The starting design is an antibody Fv set against elongation factor Tu from Oxalobacteraceae, possibly just one domain of it.

Target: MDLESMHNIVADITFSDDVPEPKVKGVRSGYAPHHKFSEVDWLASGFHEYQDEILHFPGETIEAKIRFVSWEHLRDFVKPGVSFEVRELHRVVGTGLVKEVSG

Starting design: VH: QVQLQQSGPELVRPGASVKISCKASGYIFLARHMNWVKQRPGQGLEWIGWIIPSADLTKYNEKFKGKATLTVDKSSSTAFMQLSSLTSEDSAVYFCATSKEQRLAYWGQGTTVTVSS VL: DIVMTQAAFSNPVTLGTSASISCRSSKSLLTSIGITFLYWYLQRPGQSPQLLIYRVSDRHSGVPDRFSGSGSGTDFALRISRVEAEDVGVYYCGQGSVLPITFGTGTKLELK

Folding the sequences together gives this model.
Amino acid sequence: MDLESMHNIVADITFSDDVPEPKVKGVRSGYAPHHKFSEVDWLASGFHEYQDEILHFPGETIEAKIRFVSWEHLRDFVKPGVSFEVRELHRVVGTGLVKEVSG
Amino acid sequence: QVQLQQSGPELVRPGASVKISCKASGYIFLARHMNWVKQRPGQGLEWIGWIIPSADLTKYNEKFKGKATLTVDKSSSTAFMQLSSLTSEDSAVYFCATSKEQRLAYWGQGTTVTVSS
Amino acid sequence: DIVMTQAAFSNPVTLGTSASISCRSSKSLLTSIGITFLYWYLQRPGQSPQLLIYRVSDRHSGVPDRFSGSGSGTDFALRISRVEAEDVGVYYCGQGSVLPITFGTGTKLELK
């Protein structure tokens, strides 16, 4: 299976530099945070894949392909232009903006 | 409130080195890139490079590789720039500036370096 | 490196009127994520540069709404309505879309 068939959305992710616990050590492909969509009352786990293999630090905005663990329960709420929070449990570490939905 | 306090003016001889400091407060030091910018009289602004404090990762403008060395002391929230093999072309005001979400939002007061024989 | 071009002087302006400062980049500043990292700074005599505008048109915190930015691609402008005496100084555009970060050579705002 190729990587395109394994992702549900493409989103722009911005990691915050002024939350209480910013991701100061950076993130790379394989990062698996929670995602909070405003219309959804539960946290959705998903895996990020970036276009490179380097660390990304707070303040960056980067494109991610995201595969959600429970996509079948999430997909009706996720459309291009929808924003979401990136969280580790309930700690907000960033924001995202959906650009594409792939299935 | 973000503040960047730089060390005082330096008068140095050609061929010497100088190390200037930038003490940061009012934000999470490890969460933002620290940038350095050179300004010569009448010549505008040149970006020297940045350092990512949490990882000690640097990115230099190619023009300043070998000239500038960027470091940090995490425990004191202080960034440093060392300039080596000084010439008259290095006489300038040097600013530190911290990024906020990919913009140079907050600047130090500047440190004047004068290279004279 | 991306070259940022500005005229060295603006046309002199009368207090209370509008000024416009142009900036041109040698390549498009639009990034693959749809963001254009184009900034405007003011440096008043004897002071550090201060950020006015980021992402072409967003005002930095505390910047009066008489400052506005516009443009796209390679052509950008800063407009100052109702020019005040404290607006005198050198205006720099800068870009962060492609490393190294580069600045224009500065445009001095002059009053008549």

Residues are numbered sequentially along each chain. The heavy loops cover the target's acidic Asp17 and Asp18, its nonpolar Pro22, Val24 and Phe57, and the stretch from Gly59 to Thr61. The first light loop also rests on target Thr61. Every structure and binding effect here is a computational prediction, not a measurement. The template is the best design so far, initially this one.

## Trial 1

Problem: Heavy Ala31 touches target Asp17 and Pro22, heavy Arg32 pairs with Asp17, and heavy His33 grazes target Phe57. Light Ile33 rests on target Thr61. What's the likely effect of heavy A31R + R32H + H33Y with light I33H?

Solution: Likely a large loss in binding, with no reliable pose. Histidine, usually neutral, may be a poor substitute for arginine beside Asp17.

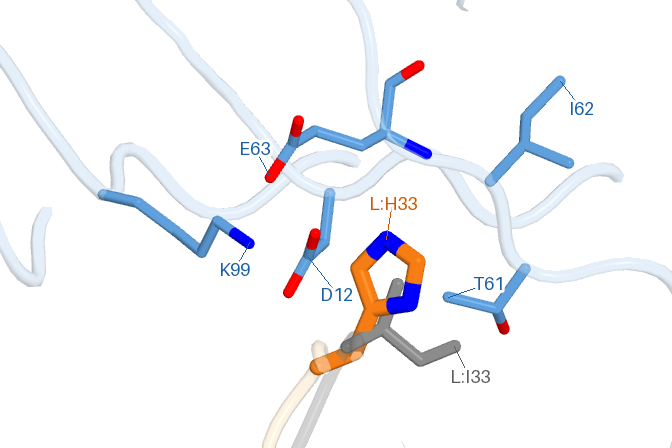
Light I33H overlaid on the template's pose near target Thr61 and Glu63, with the old side chain gray, the new orange and target residues blue. Throughout, dashed lines are the polar contacts of just the one model drawn; the text goes by what most predictions agree on, which may be fewer bonds.

## Trial 2

Problem: Heavy Leu30 lies against target Val24, and heavy Leu57 against target Phe57. Does heavy L30D + L57N reduce affinity?

Solution: Yes, predicted affinity falls sharply, and placement becomes uncertain. Polar side chains probably suit these greasy partners poorly.

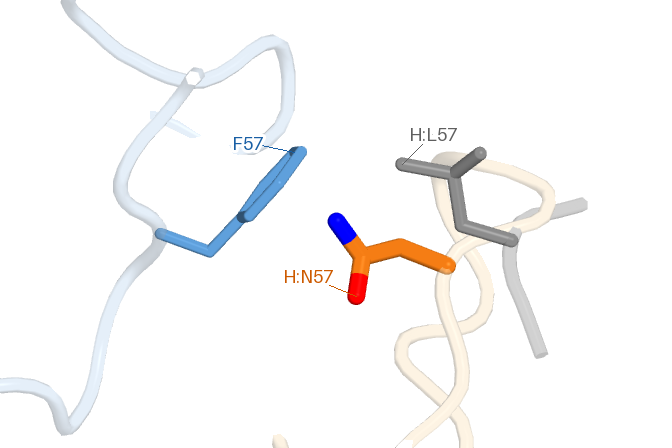
Heavy L57N beside target Phe57.

## Trial 3

Problem: Heavy Leu30 and His33 meet target Val24 and Phe57. Heavy Glu101 hydrogen-bonds through its backbone to target Asp17, while heavy Gln102 touches target Gly59 and Glu60 and bonds to Thr61's backbone. Would you expect heavy L30M + H33L + E101S + Q102H to help engagement?

Solution: No, it should hinder engagement badly. Without a dependable pose, the cause stays unclear.

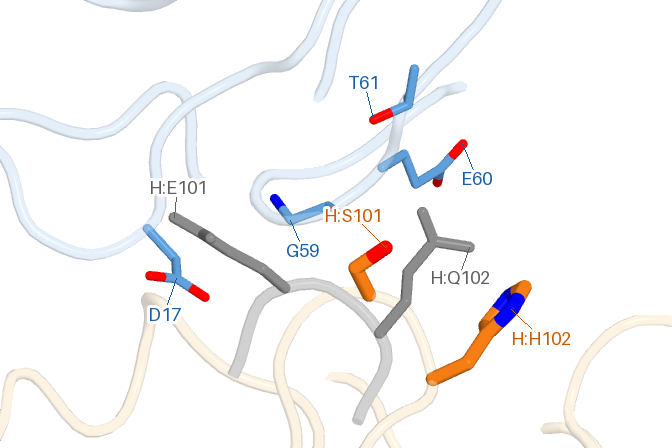
Heavy E101S + Q102H overlaid on the template's pose near target Asp17 and Glu60.

## Trial 4

Problem: Heavy Leu57 contacts target Phe57, and heavy Lys100 forms salt bridges with target Asp17 and Asp18. Is heavy L57I + K100R something I'd regret ordering?

Solution: Probably; predicted binding gets much worse, with no settled pose. Both mutations keep their chemical class, so shape may matter, perhaps isoleucine's branch near the backbone.

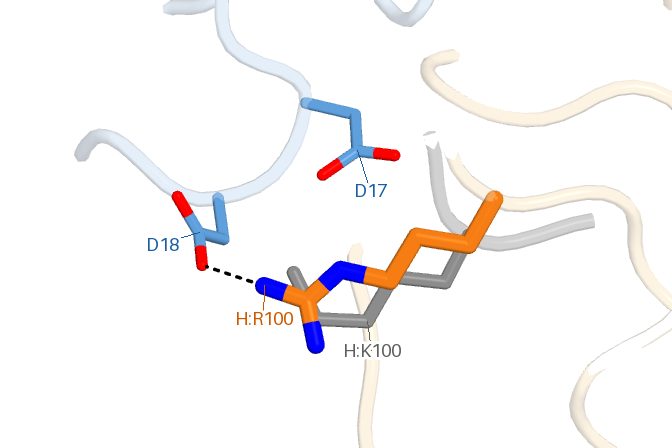
Heavy K100R beside target Asp17 and Asp18.

## Trial 5

Problem: Heavy His33 only brushes target Phe57, and heavy Leu104 has no lasting target contact. What's the likely effect of heavy H33R + L104P?

Solution: Likely a gain in binding, and this becomes the template. Heavy Arg33 forms a salt bridge with target Glu60, plausibly because it has both the reach and the positive charge. Heavy Pro104 makes no lasting contact but could help by stiffening its loop.

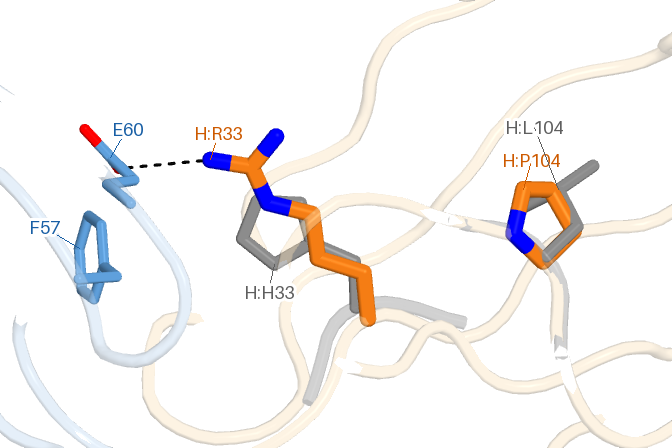
Heavy H33R + L104P with target Phe57 and Glu60.

## Trial 6

Problem: Heavy Gln102 now touches target Glu60 and bonds to Thr61's backbone; light Asp58 has no stable target contact. Does heavy Q102L with light D58N reduce affinity?

Solution: Yes, predicted affinity drops steeply. Heavy Leu102 lies against Gly59 and Glu60 without that hydrogen bond, and light Asn58 gains no contact. Heavy Arg32, Lys100 and Glu101 all lose bonds to target Asp17, suggesting that this combination unsettles the acidic site.

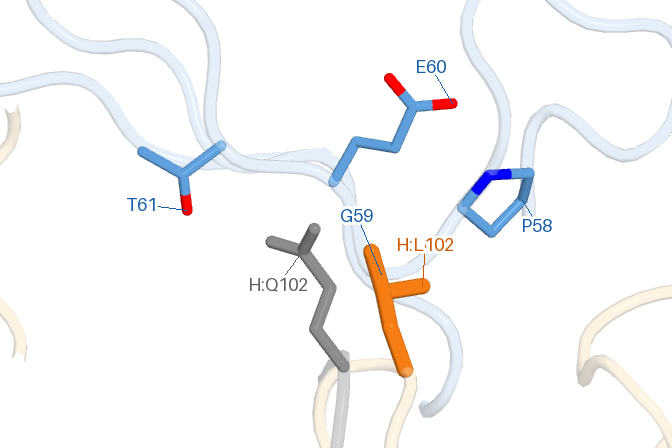
Heavy Q102L near target Gly59, Glu60 and Thr61.

## Trial 7

Problem: Heavy Leu30, Ala31, Arg32 and Ile52 contact target Val24, Pro22, Asp17 and Phe57, respectively. Would you expect heavy L30D + A31N + R32N + I52T to help engagement?

Solution: No, it should hinder engagement severely. No trustworthy pose emerges, perhaps because nonpolar packing and a positive charge are sacrificed together.

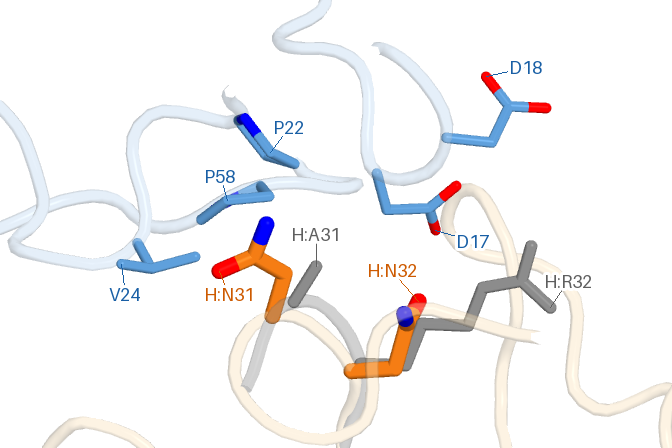
Heavy A31N + R32N overlaid on the template's pose near target Asp17 and Pro22.

## Trial 8

Problem: Heavy Arg32 pairs with target Asp17, and light Ile35 rests on target Thr61. Is heavy R32S with light I35T something I'd regret ordering?

Solution: Probably; modelled binding is far weaker. Heavy Ser32 hydrogen-bonds to Asp17, while light Thr35 loses steady contact. Heavy Lys100 also loses its Asp17 bridge, and heavy Gln102 leaves target Glu60. A short, neutral side chain seems insufficient to anchor the acidic loop.

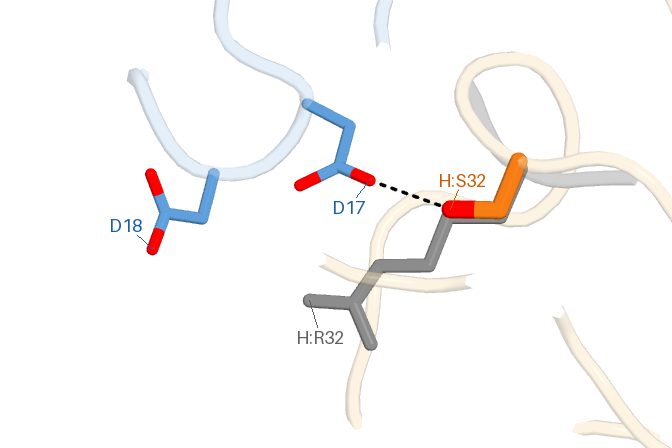
Heavy R32S beside target Asp17 and Asp18.

## Trial 9

Problem: Heavy Leu30, Ala31 and Arg32 cover target Val24, Pro22 and Asp17, and heavy Gln102 meets target Glu60 and Thr61. What's the likely effect of heavy L30I + A31G + R32K + Q102S?

Solution: Likely a large loss in binding, with placement unresolved. Lysine preserves the charge, but the smaller glycine and serine may leave gaps.

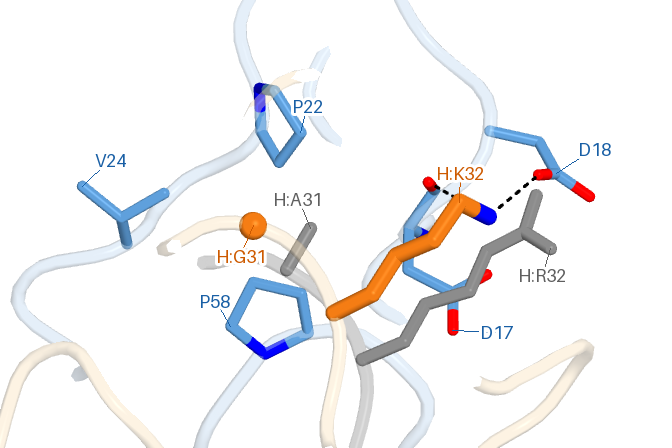
Heavy A31G + R32K near target Asp17 and Pro22.

## Trial 10

Problem: Heavy Lys100 bridges target Asp17 and Asp18; light Arg55 has no regular target contact. Does heavy K100F with light R55Y reduce affinity?

Solution: Yes, predicted affinity falls greatly, and the pose is unreliable. Phenylalanine cannot form salt bridges, which probably contributes.

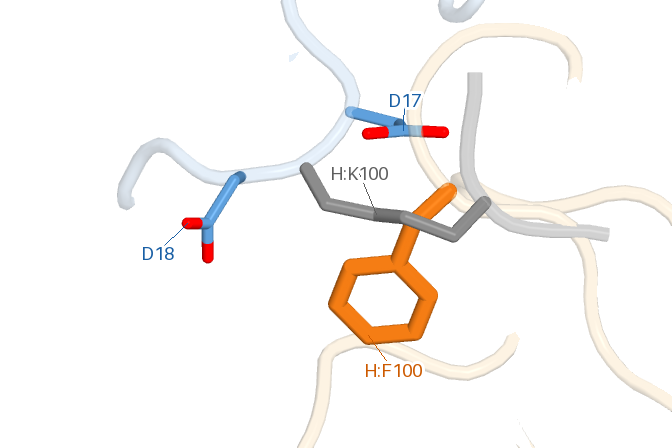
Heavy K100F beside target Asp17 and Asp18.

## Trial 11

Problem: Heavy Arg32, Lys100 and Glu101 all bond to target Asp17, with Glu101's like charge nearby. Heavy Ser54 bonds to target Val24's backbone. Would you expect heavy R32S + S54L + K100T + E101Q to help engagement?

Solution: No, engagement should suffer badly, and no clear pose appears. Any relief from repulsion is probably outweighed by losing two positive charges and the serine hydroxyl.

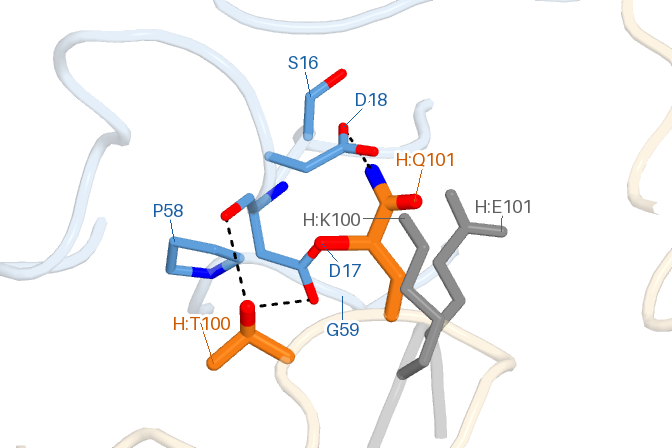
Heavy K100T + E101Q near target Asp17 and Asp18.

## Trial 12

Problem: Heavy Ile28 touches target Pro22, and heavy Ser54 sits against target Val24, bonding to its backbone. Is heavy I28T + S54Y something I'd regret ordering?

Solution: Probably; predicted binding is much poorer and the pose doubtful. Tyrosine may be too long to replace serine's bond, while threonine offers less nonpolar surface.

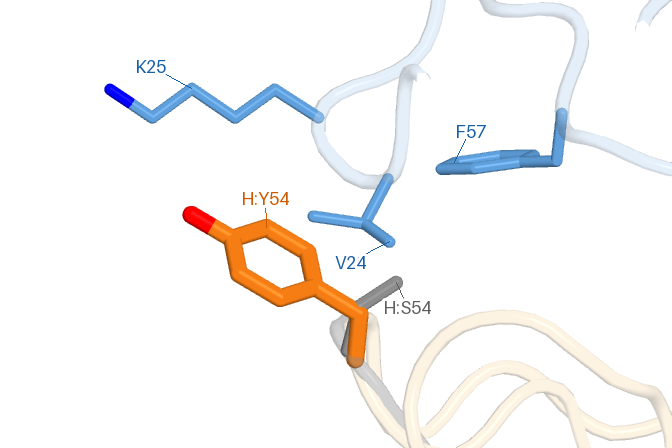
Heavy S54Y near target Val24 and Phe57.

## Trial 13

Problem: Heavy Leu30 and Ile52 lie against target Val24 and Phe57. What's the likely effect of heavy L30Y + I52V?

Solution: Likely a large loss in binding, without a convincing pose. Tyrosine might crowd Val24, or valine fall short of Phe57.

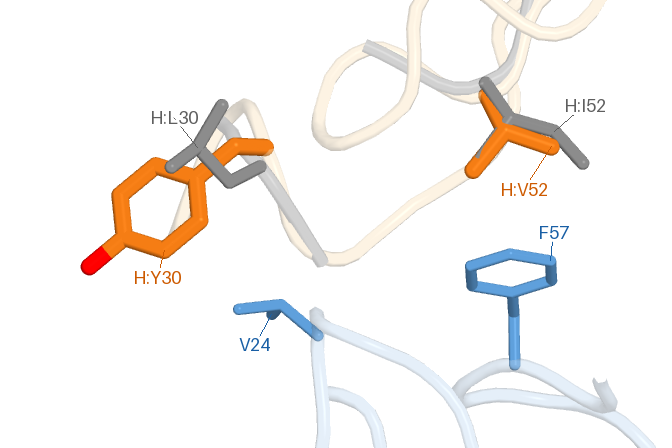
Heavy L30Y + I52V beside target Val24 and Phe57.

## Trial 14

Problem: Heavy Leu30 and Ile52 cover target Val24 and Phe57, while heavy Arg32 and Glu101 hold target Asp17. Does heavy L30V + R32V + I52W + E101R reduce affinity?

Solution: Yes, computed affinity drops sharply, leaving placement uncertain. The new arginine may not replace the lost one, and tryptophan may be too bulky.

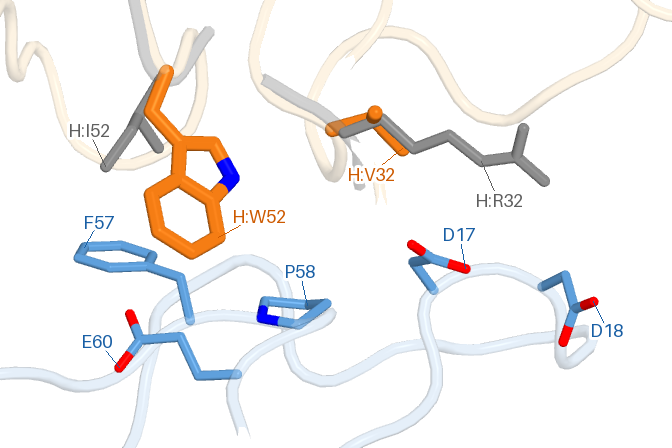
Heavy R32V + I52W overlaid on the template's pose near target Asp17 and Phe57.

## Trial 15

Problem: Heavy Ala31 touches target Asp17 and Pro22, and heavy Ser54 bonds to target Val24. Heavy Ala55 contacts target Phe57, which heavy Leu57 now only grazes. Would you expect heavy A31P + S54A + A55I + L57V to help engagement?

Solution: No, it should hinder engagement considerably, and no firm pose results. Losing serine's hydrogen bond or distorting these loops could be responsible.

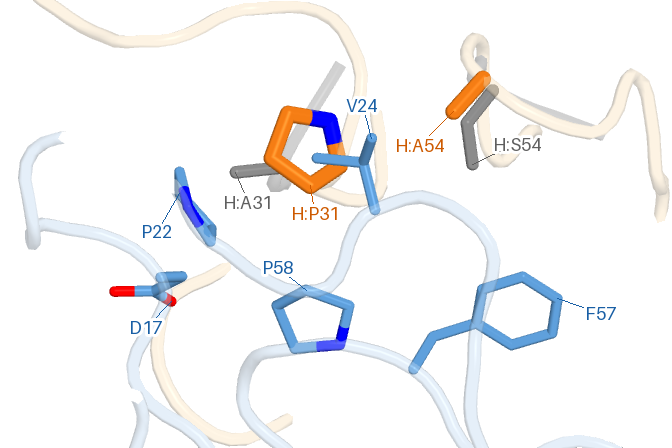
Heavy A31P + S54A overlaid on the template's pose near target Pro22 and Val24.

## Trial 16

Problem: Heavy Leu30, Ala31 and Ala55 meet target Val24, Pro22 and Phe57, and heavy Lys100 bridges target Asp17 and Asp18. Is heavy L30Y + A31K + A55R + K100Y something I'd regret ordering?

Solution: Probably; predicted binding is far worse, with no credible pose. Long charged side chains may not fit where alanines sat, and tyrosine lacks lysine's charge.

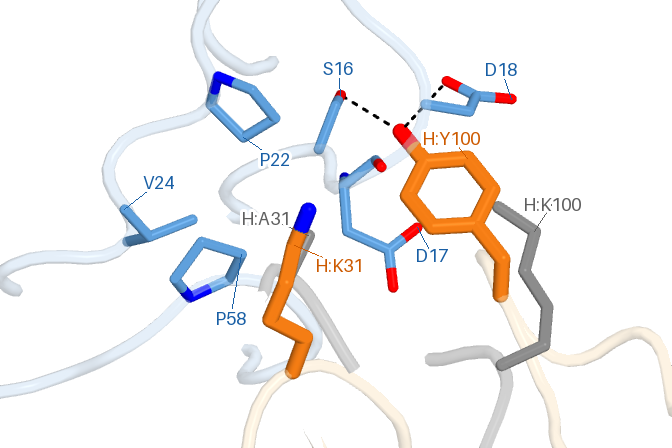
Heavy A31K + K100Y near target Asp17, Asp18 and Pro22.

## Trial 17

Problem: Heavy Lys100 bridges target Asp17 and Asp18, and heavy Gln102 meets target Glu60 and Thr61. Light Ile33 rests on Thr61; light Phe37 has no lasting target contact. What's the likely effect of heavy K100R + Q102L with light I33L + F37H?

Solution: Likely a gain in binding, making this the template. Heavy Arg100 keeps both bridges and also packs against Asp18, while heavy Leu102 settles on target Gly59. Light Leu33 touches both Thr61 and target Glu63; light His37 makes no lasting contact.

Heavy Arg32 trades its Asp17 bridge for a backbone hydrogen bond and pairs with Asp18. Heavy Arg33 bonds to target Pro58's backbone, heavy Ile28 reaches target Pro20, and heavy Glu101's charge no longer crowds Asp17. This broader fit may explain the gain. K100R and Q102L each appeared in an earlier losing combination, so their value seems to depend on context.

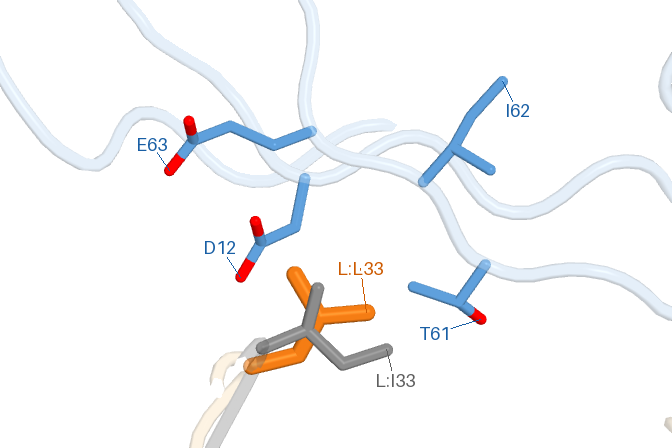
Light I33L near target Thr61 and Glu63.

## What the predictions favor

The best design carries heavy H33R + K100R + Q102L + L104P and light I33L + F37H. Its predicted binding is far better than the start's, with a moderately confident interface.

Final design: VH: QVQLQQSGPELVRPGASVKISCKASGYIFLARRMNWVKQRPGQGLEWIGWIIPSADLTKYNEKFKGKATLTVDKSSSTAFMQLSSLTSEDSAVYFCATSRELRPAYWGQGTTVTVSS VL: DIVMTQAAFSNPVTLGTSASISCRSSKSLLTSLGITHLYWYLQRPGQSPQLLIYRVSDRHSGVPDRFSGSGSGTDFALRISRVEAEDVGVYYCGQGSVLPITFGTGTKLELK

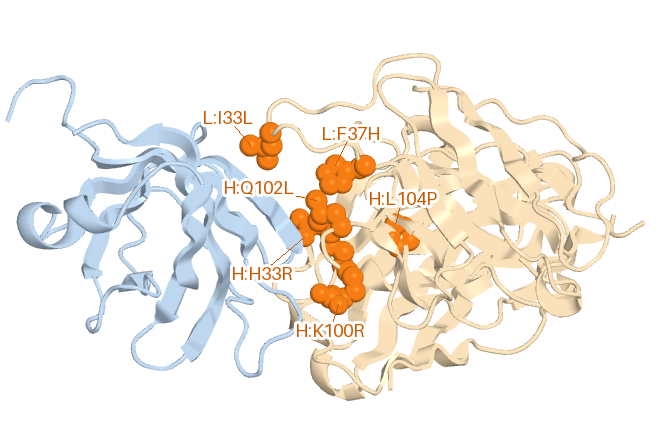
The final complex, with the target pale blue, the binder pale orange and changed side chains as orange spheres.

No mutation was tested alone, so these preferences are inferences. The predictions favor long, positive side chains facing the target's acids: arginines at heavy 32 and 100 for Asp17 and Asp18, and at heavy 33 for Glu60.

They also favor keeping the nonpolar fit: heavy Ile28, Leu30 and Ala31 over target Pro20, Pro22 and Val24, and heavy Ile52, Ala55 and Leu57 around target Phe57. Small, polar heavy Ser54 suits Val24's backbone. In the final combination, leucines at heavy 102 and light 33 cover target Gly59, Thr61 and Glu63.

The changes to avoid are neutralizing heavy 32 or 100, putting polar groups on the nonpolar patch, and enlarging heavy 31, 54 or 55. Even conservative swaps at heavy 30, 52 and 57 appear only in designs predicted to bind much worse.